# Mutations in a minibinder against an MmcQ/YjbR family DNA-binding protein

The starting design is a 66-residue minibinder whose two helices lie against a largely loop-built surface of an MmcQ/YjbR family DNA-binding protein from Oscillospiraceae. All structures and binding outcomes here are predicted from models of the complex, not measured.

Target sequence: MDFRSPDRDAVLNHAEEAFGDQPEYLWMKFPRDAVLRHRDNAKWYALVLEVPRCKVGLEGEGMVDILDVKCDPILIGSLLHERGFRPAYHMNKANWITILLDGSLPEDQVFDLLHLSFELTRKKR

Starting binder sequence: MDEDEREQLQDLLDMLYYLLEELIEMMKNGGDPSEYEIEELIQRISDLIYYIINFIYRIINNDDDD

Predicted structure:
């Protein structure tokens, strides 16, 4: 059984399949930087960004893809002890966490966290 | 403003804060950024500010979207 780790396309395709959401590209000079948000309350639940490896504590030159998701603060504290997680890049570190899309994390874990973020941010009624 | 709108505005403002902090750090001696890196960050900040302004206008106008 293969260890499968998602790349950015897998994450974005999964959001479309599971939630019906298309990515939005807010930064004209950064066409790969995507936002996923709820259409009914406009809340963002994920960002898929291309960032310099050095900005997220990785060795080597060049860029890496990351996934920022909203996450319960207690779970953040636990996840930051594991490889493949970083304090949130460009988002509030108390409520967001950065997931490296560098091959280090299993697909199931990444998608579970994406689903948790989607549920944390959905319209409540 | 409802609670969802307030929470999203807070997330947007937090992002703006972190981008501004990054710009400040880039401008300090010892950062040594390229002109491209500075322009890139300024553009990210500018685009986010316009997004935030439009978000606030939507709230103020109380548009009923279907």
């Amino acid at each position: 059984m293969d260890f499968r780790s998602p790349d950015r396309d897998a994450v974005l395709n999964h959001a479309e399949e599971a939630f019906g959401d298309q990515p939005e590209y807010l930064w004209m000079k950064f066409p790969r930087d995507a936002v996923l948000r709820h259409r009914d309350n406009a809340k963002w639940y994920a960002l898929v960004l291309e960032v310099p490896r050095c900005k997220v504590g990785l060795e080597g030159e060049g860029m890496v893809d990351i996934l920022d998701v909203k996450c319960d603060p207690i779970l953040i504290g636990s996840l930051l002890h594991e490889r493949g997680f970083r304090p949130a890049y460009h988002m509030n570190k108390a409520n967001w966490i950065t997931i490296l899309l560098d091959g280090s994390l299993p697909e199931d874990q990444v998608f579970d966290l994406l689903h948790l973020s989607f549920e944390l941010t959905r319209k409540k009624r | 403003m409802d609670e969802d709108e307030r929470e999203q505005l807070q997330d947007l403002l937090d992002m703006l804060y972190y981008l501004l902090e990054e710009l400040i750090e880039m401008m300090k001696n010892g950062g040594d950024p390229s002109e491209y890196e500075i322009e890139e960050l300024i553009q990210r900040i500018s685009d986010l500010i316009y997004y935030i302004i439009n978000f606030i206008y939507r709230i103020i106008n109380n548009d009923d979207d279907d």

On binder helix 1, Asp4 and Glu7 form salt bridges with target Lys43, Asp11 with Lys70, and Glu22 with Lys55. Between them, binder Gln8, Leu12, Met15, Tyr18 and Leu19 cover a stretch of the target that includes Trp44, His90 and Met91. Helix 2 runs along the target loop carrying Trp27 and Phe30 and reaches Trp44 through binder Tyr51. Each mutant is built on, and compared with, the current lead, initially this design.

## E22I and D47N

If E22I and D47N are engineered into this binder, the target is predicted to find it a far looser partner. In helix 1, Ile22 cannot reproduce the bonds of Glu22 to target Lys55 and His90. In helix 2, Asn47 removes the charge that accepted a hydrogen bond from the backbone of target Met28. The mutant cannot be placed reliably, and either change may be responsible.

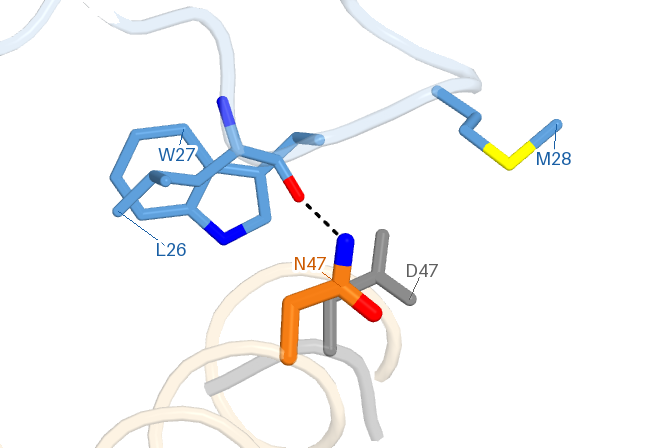
D47N near target Leu26, Trp27 and Met28, with the old side chain gray, the new one orange and target residues blue. In every panel, a dashed line is a polar contact in that particular model; the text goes by what most predictions agree on, which may be fewer bonds.

## Q8Y and E40D

Q8Y with E40D likely makes a much poorer binder than the current lead. Gln8 hydrogen-bonds to the backbone of target Trp44, a contact that a bulky tyrosine may be unable to keep. Asp40 has less reach than the glutamate that rested on target Phe30. No dependable complex emerges to test either explanation.

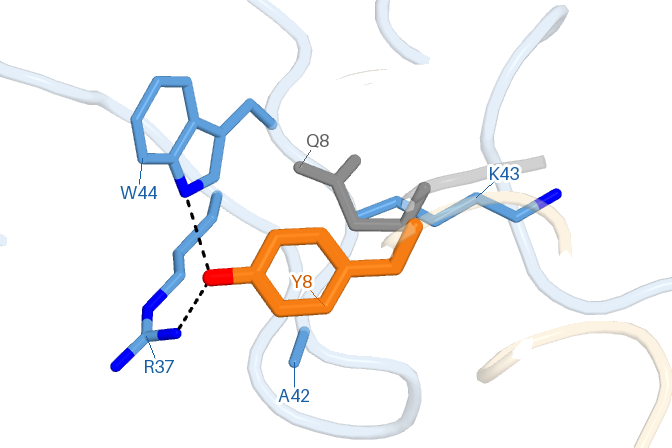
Q8Y beside target Arg37, Ala42, Lys43 and Trp44.

## E22Q and E40Y

Where E22Q and E40Y are made, predicted affinity falls sharply. Gln22 keeps the hydrogen bond to target His90 but, being neutral, loses the Lys55 salt bridge. Tyr40 still meets target Phe30, while binder Tyr18 loses contact with target Met91 and Asn92. A loosened helix 1 is a plausible cause, though neither mutation is isolated.

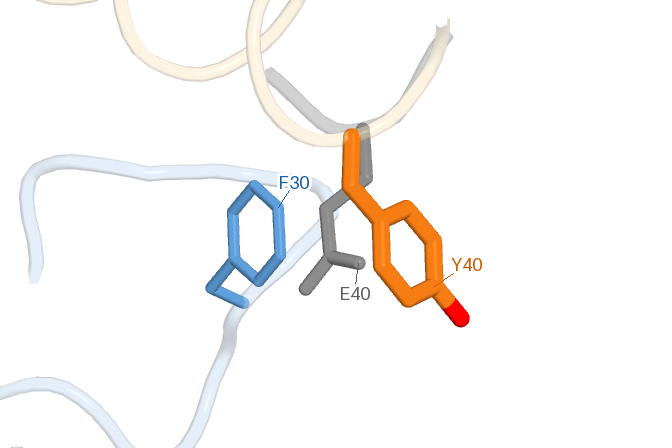
E40Y beside target Phe30.

## M15S and Y51W

With M15S and Y51W, the target is expected to find the binder a much looser partner. Met15 fills the space among target Trp27, Trp44, His90 and Met91, which a small, polar serine would probably leave open. Trp51 adds bulk and removes the hydroxyl that bonded to target Trp44. The model settles on no trustworthy arrangement.

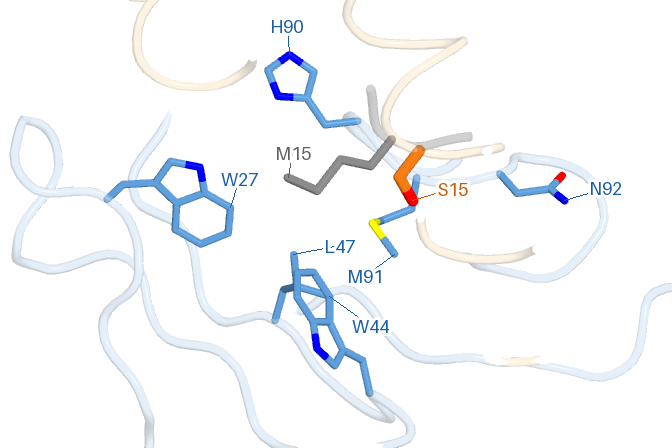
M15S among target Trp27, Trp44, His90 and Met91.

## L12N and Y51A

L12N with Y51A: likely a far poorer binder than the current lead. Both original side chains lie against target Trp44, and Tyr51 also touches Leu26. Trimming one and making the other polar plausibly leaves the tryptophan uncovered, although the mutant's placement is too uncertain to show this.

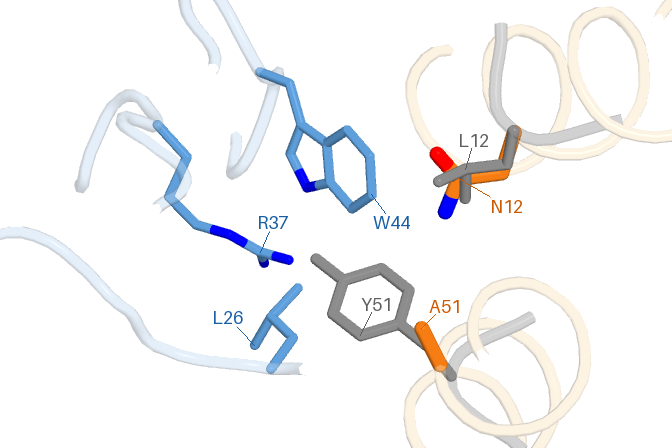
Y51A and L12N near target Leu26, Arg37 and Trp44.

## Y18F and R44L

Where Y18F and R44L are made, computed affinity is roughly preserved, and the lead stands. Phe18 keeps target Met91 and Asn92 but leaves His90. Leu44 retains the contacts of Arg44 with target Trp27 and Phe30 while giving up the Asp33 salt bridge, which suggests that nonpolar coverage of these rings can suffice. Elsewhere, the hydrogen bonds from binder Glu22 and Asp47 lapse, and Asp11 gains one to target Asn92.

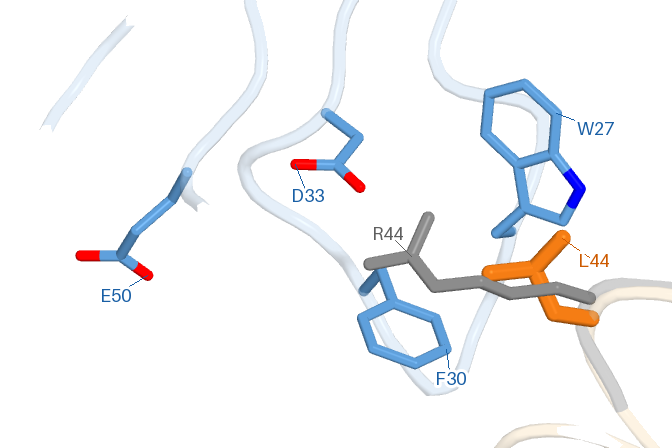
R44L near target Trp27, Phe30 and Asp33.

## E22D and L48Q

If E22D and L48Q are introduced, the target is predicted to find the binder a tighter partner. The shorter Asp22 keeps both the salt bridge to target Lys55 and the hydrogen bond to His90. In helix 2, Leu48 only grazed target Trp27 and Trp44, whereas Gln48 hydrogen-bonds to Trp27. That bond may outweigh the loss of the salt bridge from binder Glu39 to target Lys29 and of the Arg44 backbone bond to Trp27, but the credit cannot be divided between the mutations. Both carry forward in the new lead.

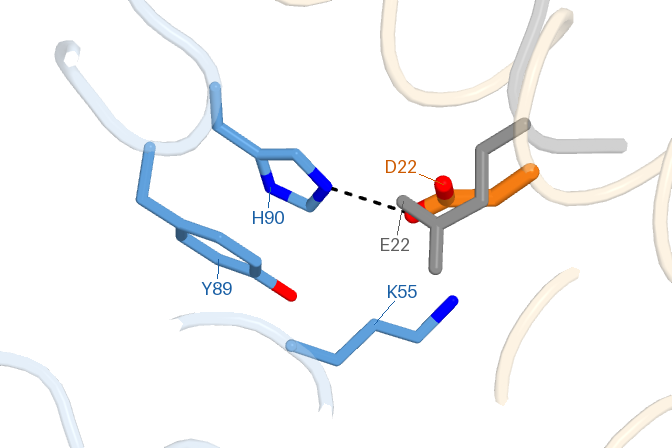
E22D beside target Lys55, Tyr89 and His90.

## D4P and Q48E

D4P with Q48E is likely a far poorer binder than the current lead. Proline removes the salt bridge from Asp4 to target Lys43 and may disturb the start of helix 1. Glu48 puts a charge beside target Trp27, where it could be costly to bury. No reliable binding geometry is found.

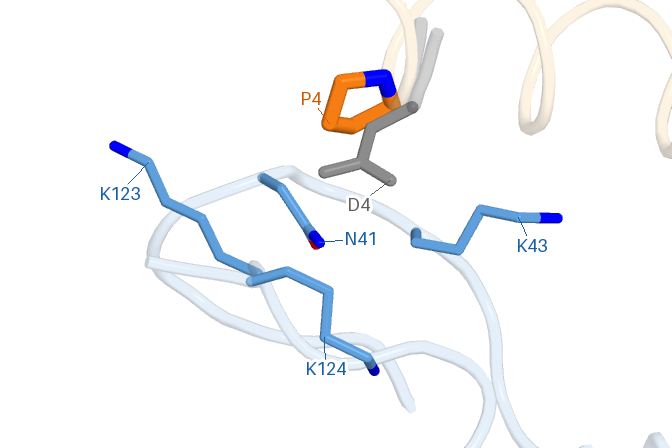
D4P near target Asn41, Lys43, Lys123 and Lys124.

## R44L and D47M

Where R44L and D47M are made, modeled affinity drops steeply. Leu44 again covers target Trp27 and Phe30 without the Asp33 salt bridge. Met47 touches Trp27 but loses the bond to the target Met28 backbone, and the hydrogen bond from binder Gln48 to Trp27 also disappears. Because R44L was tolerated earlier, albeit in another background, D47M is the likelier cause.

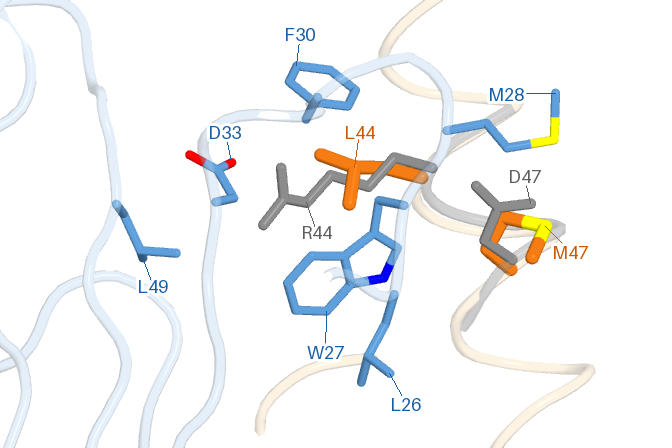
R44L and D47M near target Trp27, Met28, Phe30 and Asp33.

## E40N and R44M

With E40N and R44M, the target is expected to find the binder a tighter partner. Asn40 lies against target Lys29 and Phe30, as Glu40 did. Met44 gives up the Asp33 salt bridge but stays on target Trp27 and Phe30, and its flexible, nonpolar side chain may suit those aromatic faces. Binder Asp14 also regains a hydrogen bond to target Asn92. The contacts only partly explain the gain, and the pair carries forward together as the current lead.

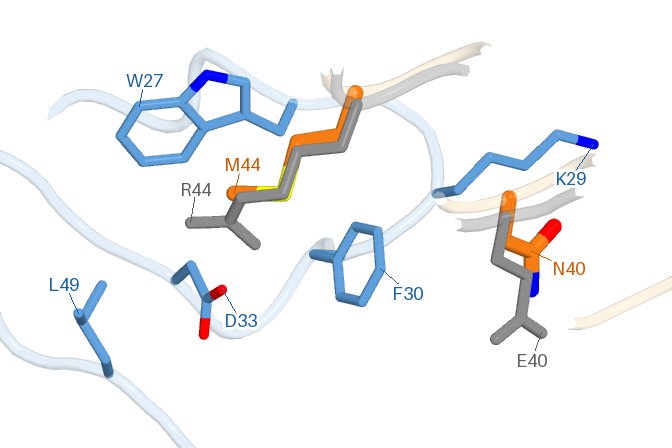
R44M and E40N near target Trp27, Lys29, Phe30 and Asp33.

## L12Q and D14T

L12Q with D14T: likely on par with the current lead, which is retained. Gln12 still rests on target Trp44, so this position tolerates some polarity. Thr14 trades a hydrogen bond to target Asn92 for close contact with Met91 and Asn92. Binder Tyr51 moves its hydrogen bond from target Trp44 to the Leu26 backbone, while Met15 and Tyr18 lose Met91. These exchanges appear to balance.

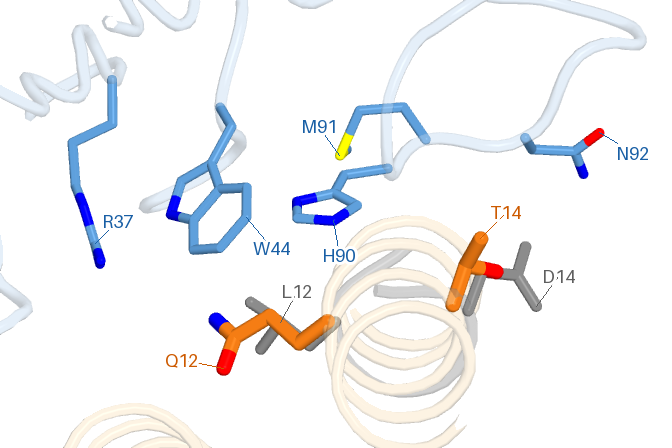
D14T and L12Q near target Trp44, His90, Met91 and Asn92.

## D4E and M44Q

Where D4E and M44Q are made, predicted affinity falls a long way. Glu4 keeps the charge that paired with target Lys43 but lengthens the side chain. Gln44 offers a polar amide to target Trp27 and Phe30, which may suit them less than methionine. The resulting complex is too uncertain to assign contacts.

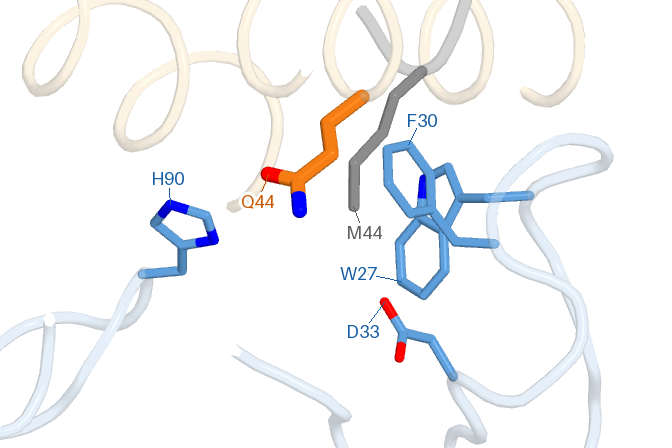
M44Q near target Trp27, Phe30 and Asp33.

## D4E and M44F

If D4E is combined with M44F, the target is again predicted to find the binder a far looser partner, with no dependable placement. Phe44 is nonpolar, but its rigid ring may fit poorly against target Trp27 and Phe30. Since this mutant shares D4E with the previous one, the longer acid near target Lys43 could equally account for both results.

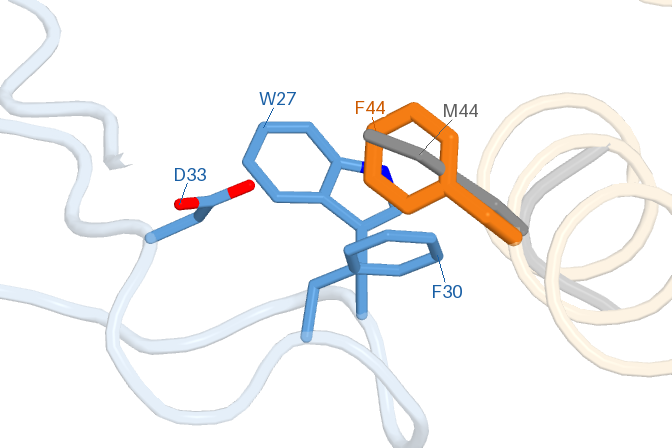
M44F near target Trp27, Phe30 and Asp33, with the mutant laid onto the earlier design's pose.

## E7A and D22R

E7A with D22R likely gives a much poorer binder than the current lead. Ala7 cannot form the salt bridge to target Lys43. Arg22 replaces the acid bonded to target His90 with a positive charge near Lys55. Both changes plausibly work against these basic patches, and the model fails to dock the mutant convincingly.

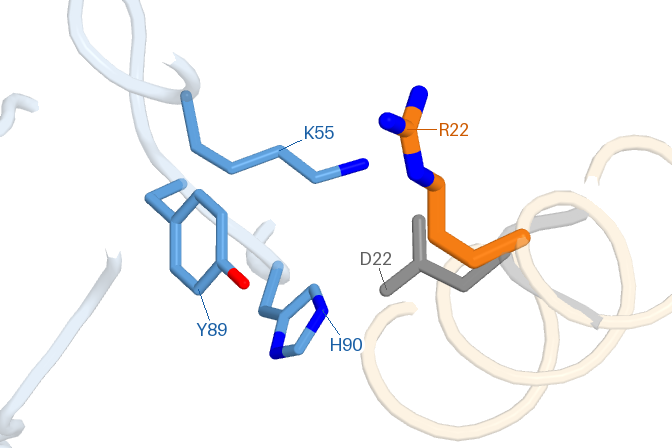
D22R near target Lys55, Tyr89 and His90, with the mutant laid onto the earlier design's pose.

## D22R and D47K

Where D22R and D47K are made, computed affinity declines severely. The binder adopts a different pose, in which Arg22 leaves target His90 for Trp27 and Phe30 and forms a salt bridge with Asp33. Lys47 has no lasting target contact, whereas Asp47 touched Trp27 and bonded to the Met28 backbone. Reversing both charges apparently undoes the original arrangement, and the new salt bridge does not compensate.

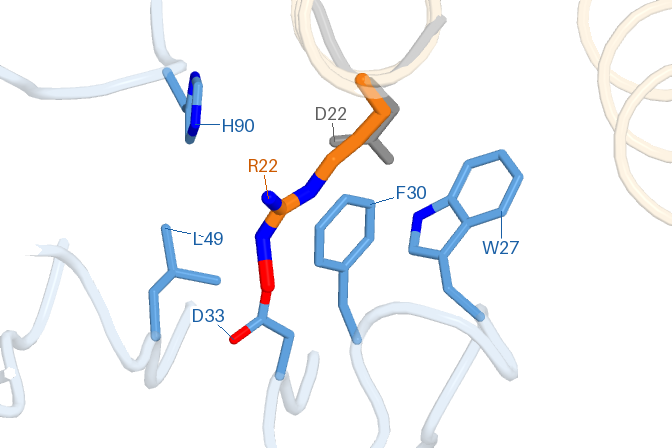
D22R near target Trp27, Phe30, Asp33 and His90, with the old binder laid onto the new pose.

## L12V and L19N

With L12V and L19N, the target is expected to find the binder a much looser partner. Val12 has less reach toward target Trp44, and Asn19 replaces the leucine resting on target His90 with a polar group. Both residues also favor helices less than leucine does. Lost packing or a weaker helix could explain why no clear complex is predicted.

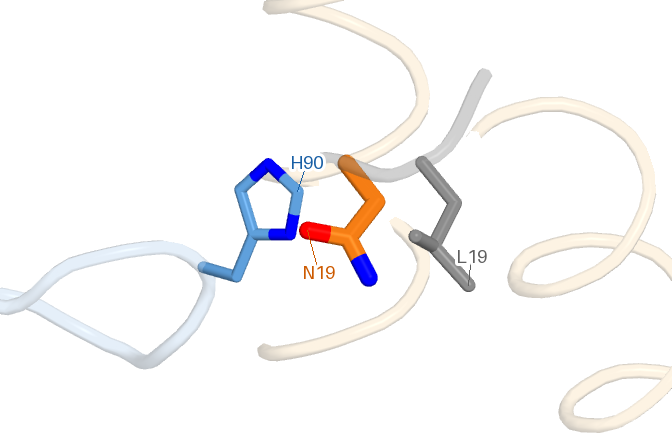
L19N beside target His90.

## L19V and F55L

L19V with F55L: likely a far poorer binder than the current lead, and one the model cannot position with confidence. Val19 stays nonpolar but may be too short for target His90. Phe55, in helix 2, only brushes target Ala42, so any cost of replacing it may lie in the binder's own fold.

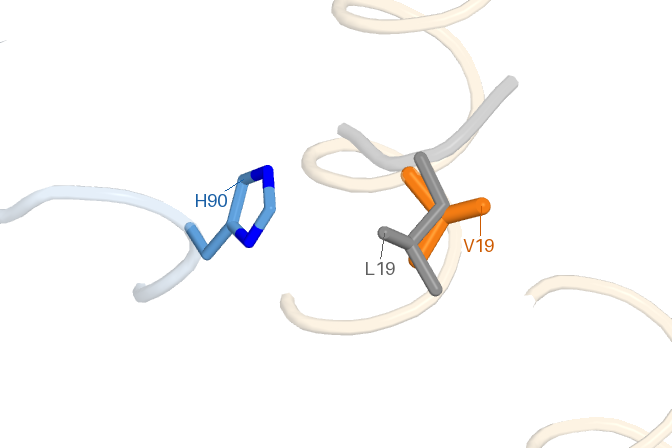
L19V beside target His90, with the mutant laid onto the earlier design's pose.

## Q8R and R58Y

Where Q8R and R58Y are made, predicted affinity drops markedly. Arg8 still touches target Ala42 and Lys43, but it loses Trp44, including the backbone hydrogen bond, and brings a positive charge close to target Arg37. Binder Tyr51 also loses its bond to Trp44. Neither Arg58 nor Tyr58 contacts the target consistently, so Q8R is the more probable cause.

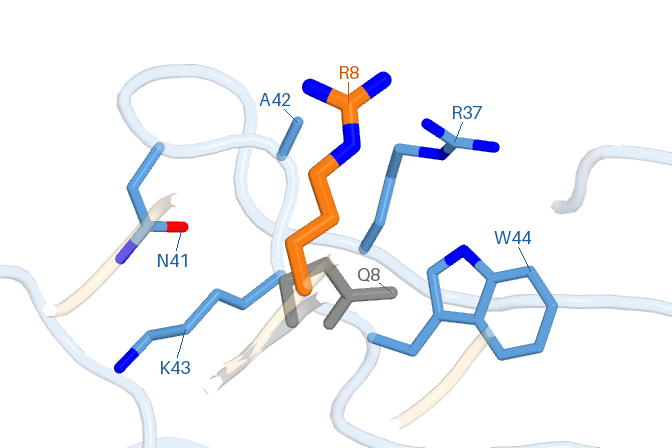
Q8R near target Arg37, Ala42, Lys43 and Trp44.

## The resulting design and the target's preferences

The best design carries E22D, E40N, R44M and L48Q. It is predicted to bind far better than the starting design, with a confidently modeled interface.

Final binder sequence: MDEDEREQLQDLLDMLYYLLEDLIEMMKNGGDPSEYEIENLIQMISDQIYYIINFIYRIINNDDDD

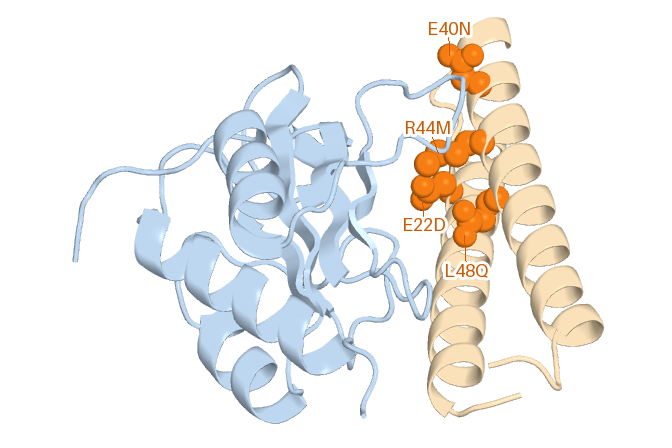
The whole final complex, with the target pale blue, the binder pale orange and side chains that differ from the start as orange spheres.

Because the mutations came in pairs, preferences at single positions are inferences. On helix 1, the predictions favor acidic residues facing the target's lysines: Asp4 and Glu7 at Lys43, and Asp11 at Lys70. They also favor binder Gln8 for the backbone of target Trp44, and a short acid at position 22, which in the final model bonds to target His90 without the earlier Lys55 salt bridge. Binder Met15, an aromatic residue at 18 and Leu19 supply the packing around target His90 and Met91, with Met15 also reaching Trp27 and Trp44. Leucine or glutamine serves at binder position 12.

On helix 2, the predictions favor Asn40 with a flexible, nonpolar Met44 over target Phe30 and Trp27, and the salt bridge to target Asp33 appears dispensable. Binder Asp47 and Gln48 provide hydrogen bonds to the target Met28 backbone and Trp27, and Tyr51 both covers and bonds to target Trp44.

The predictions disfavor positive charge at binder positions 8, 22 and 47, smaller side chains at 15 and 19, and replacement of Asp4, Asp47 or Tyr51. Even a conservative change such as D4E or L19V appears only in mutants with much weaker predicted binding.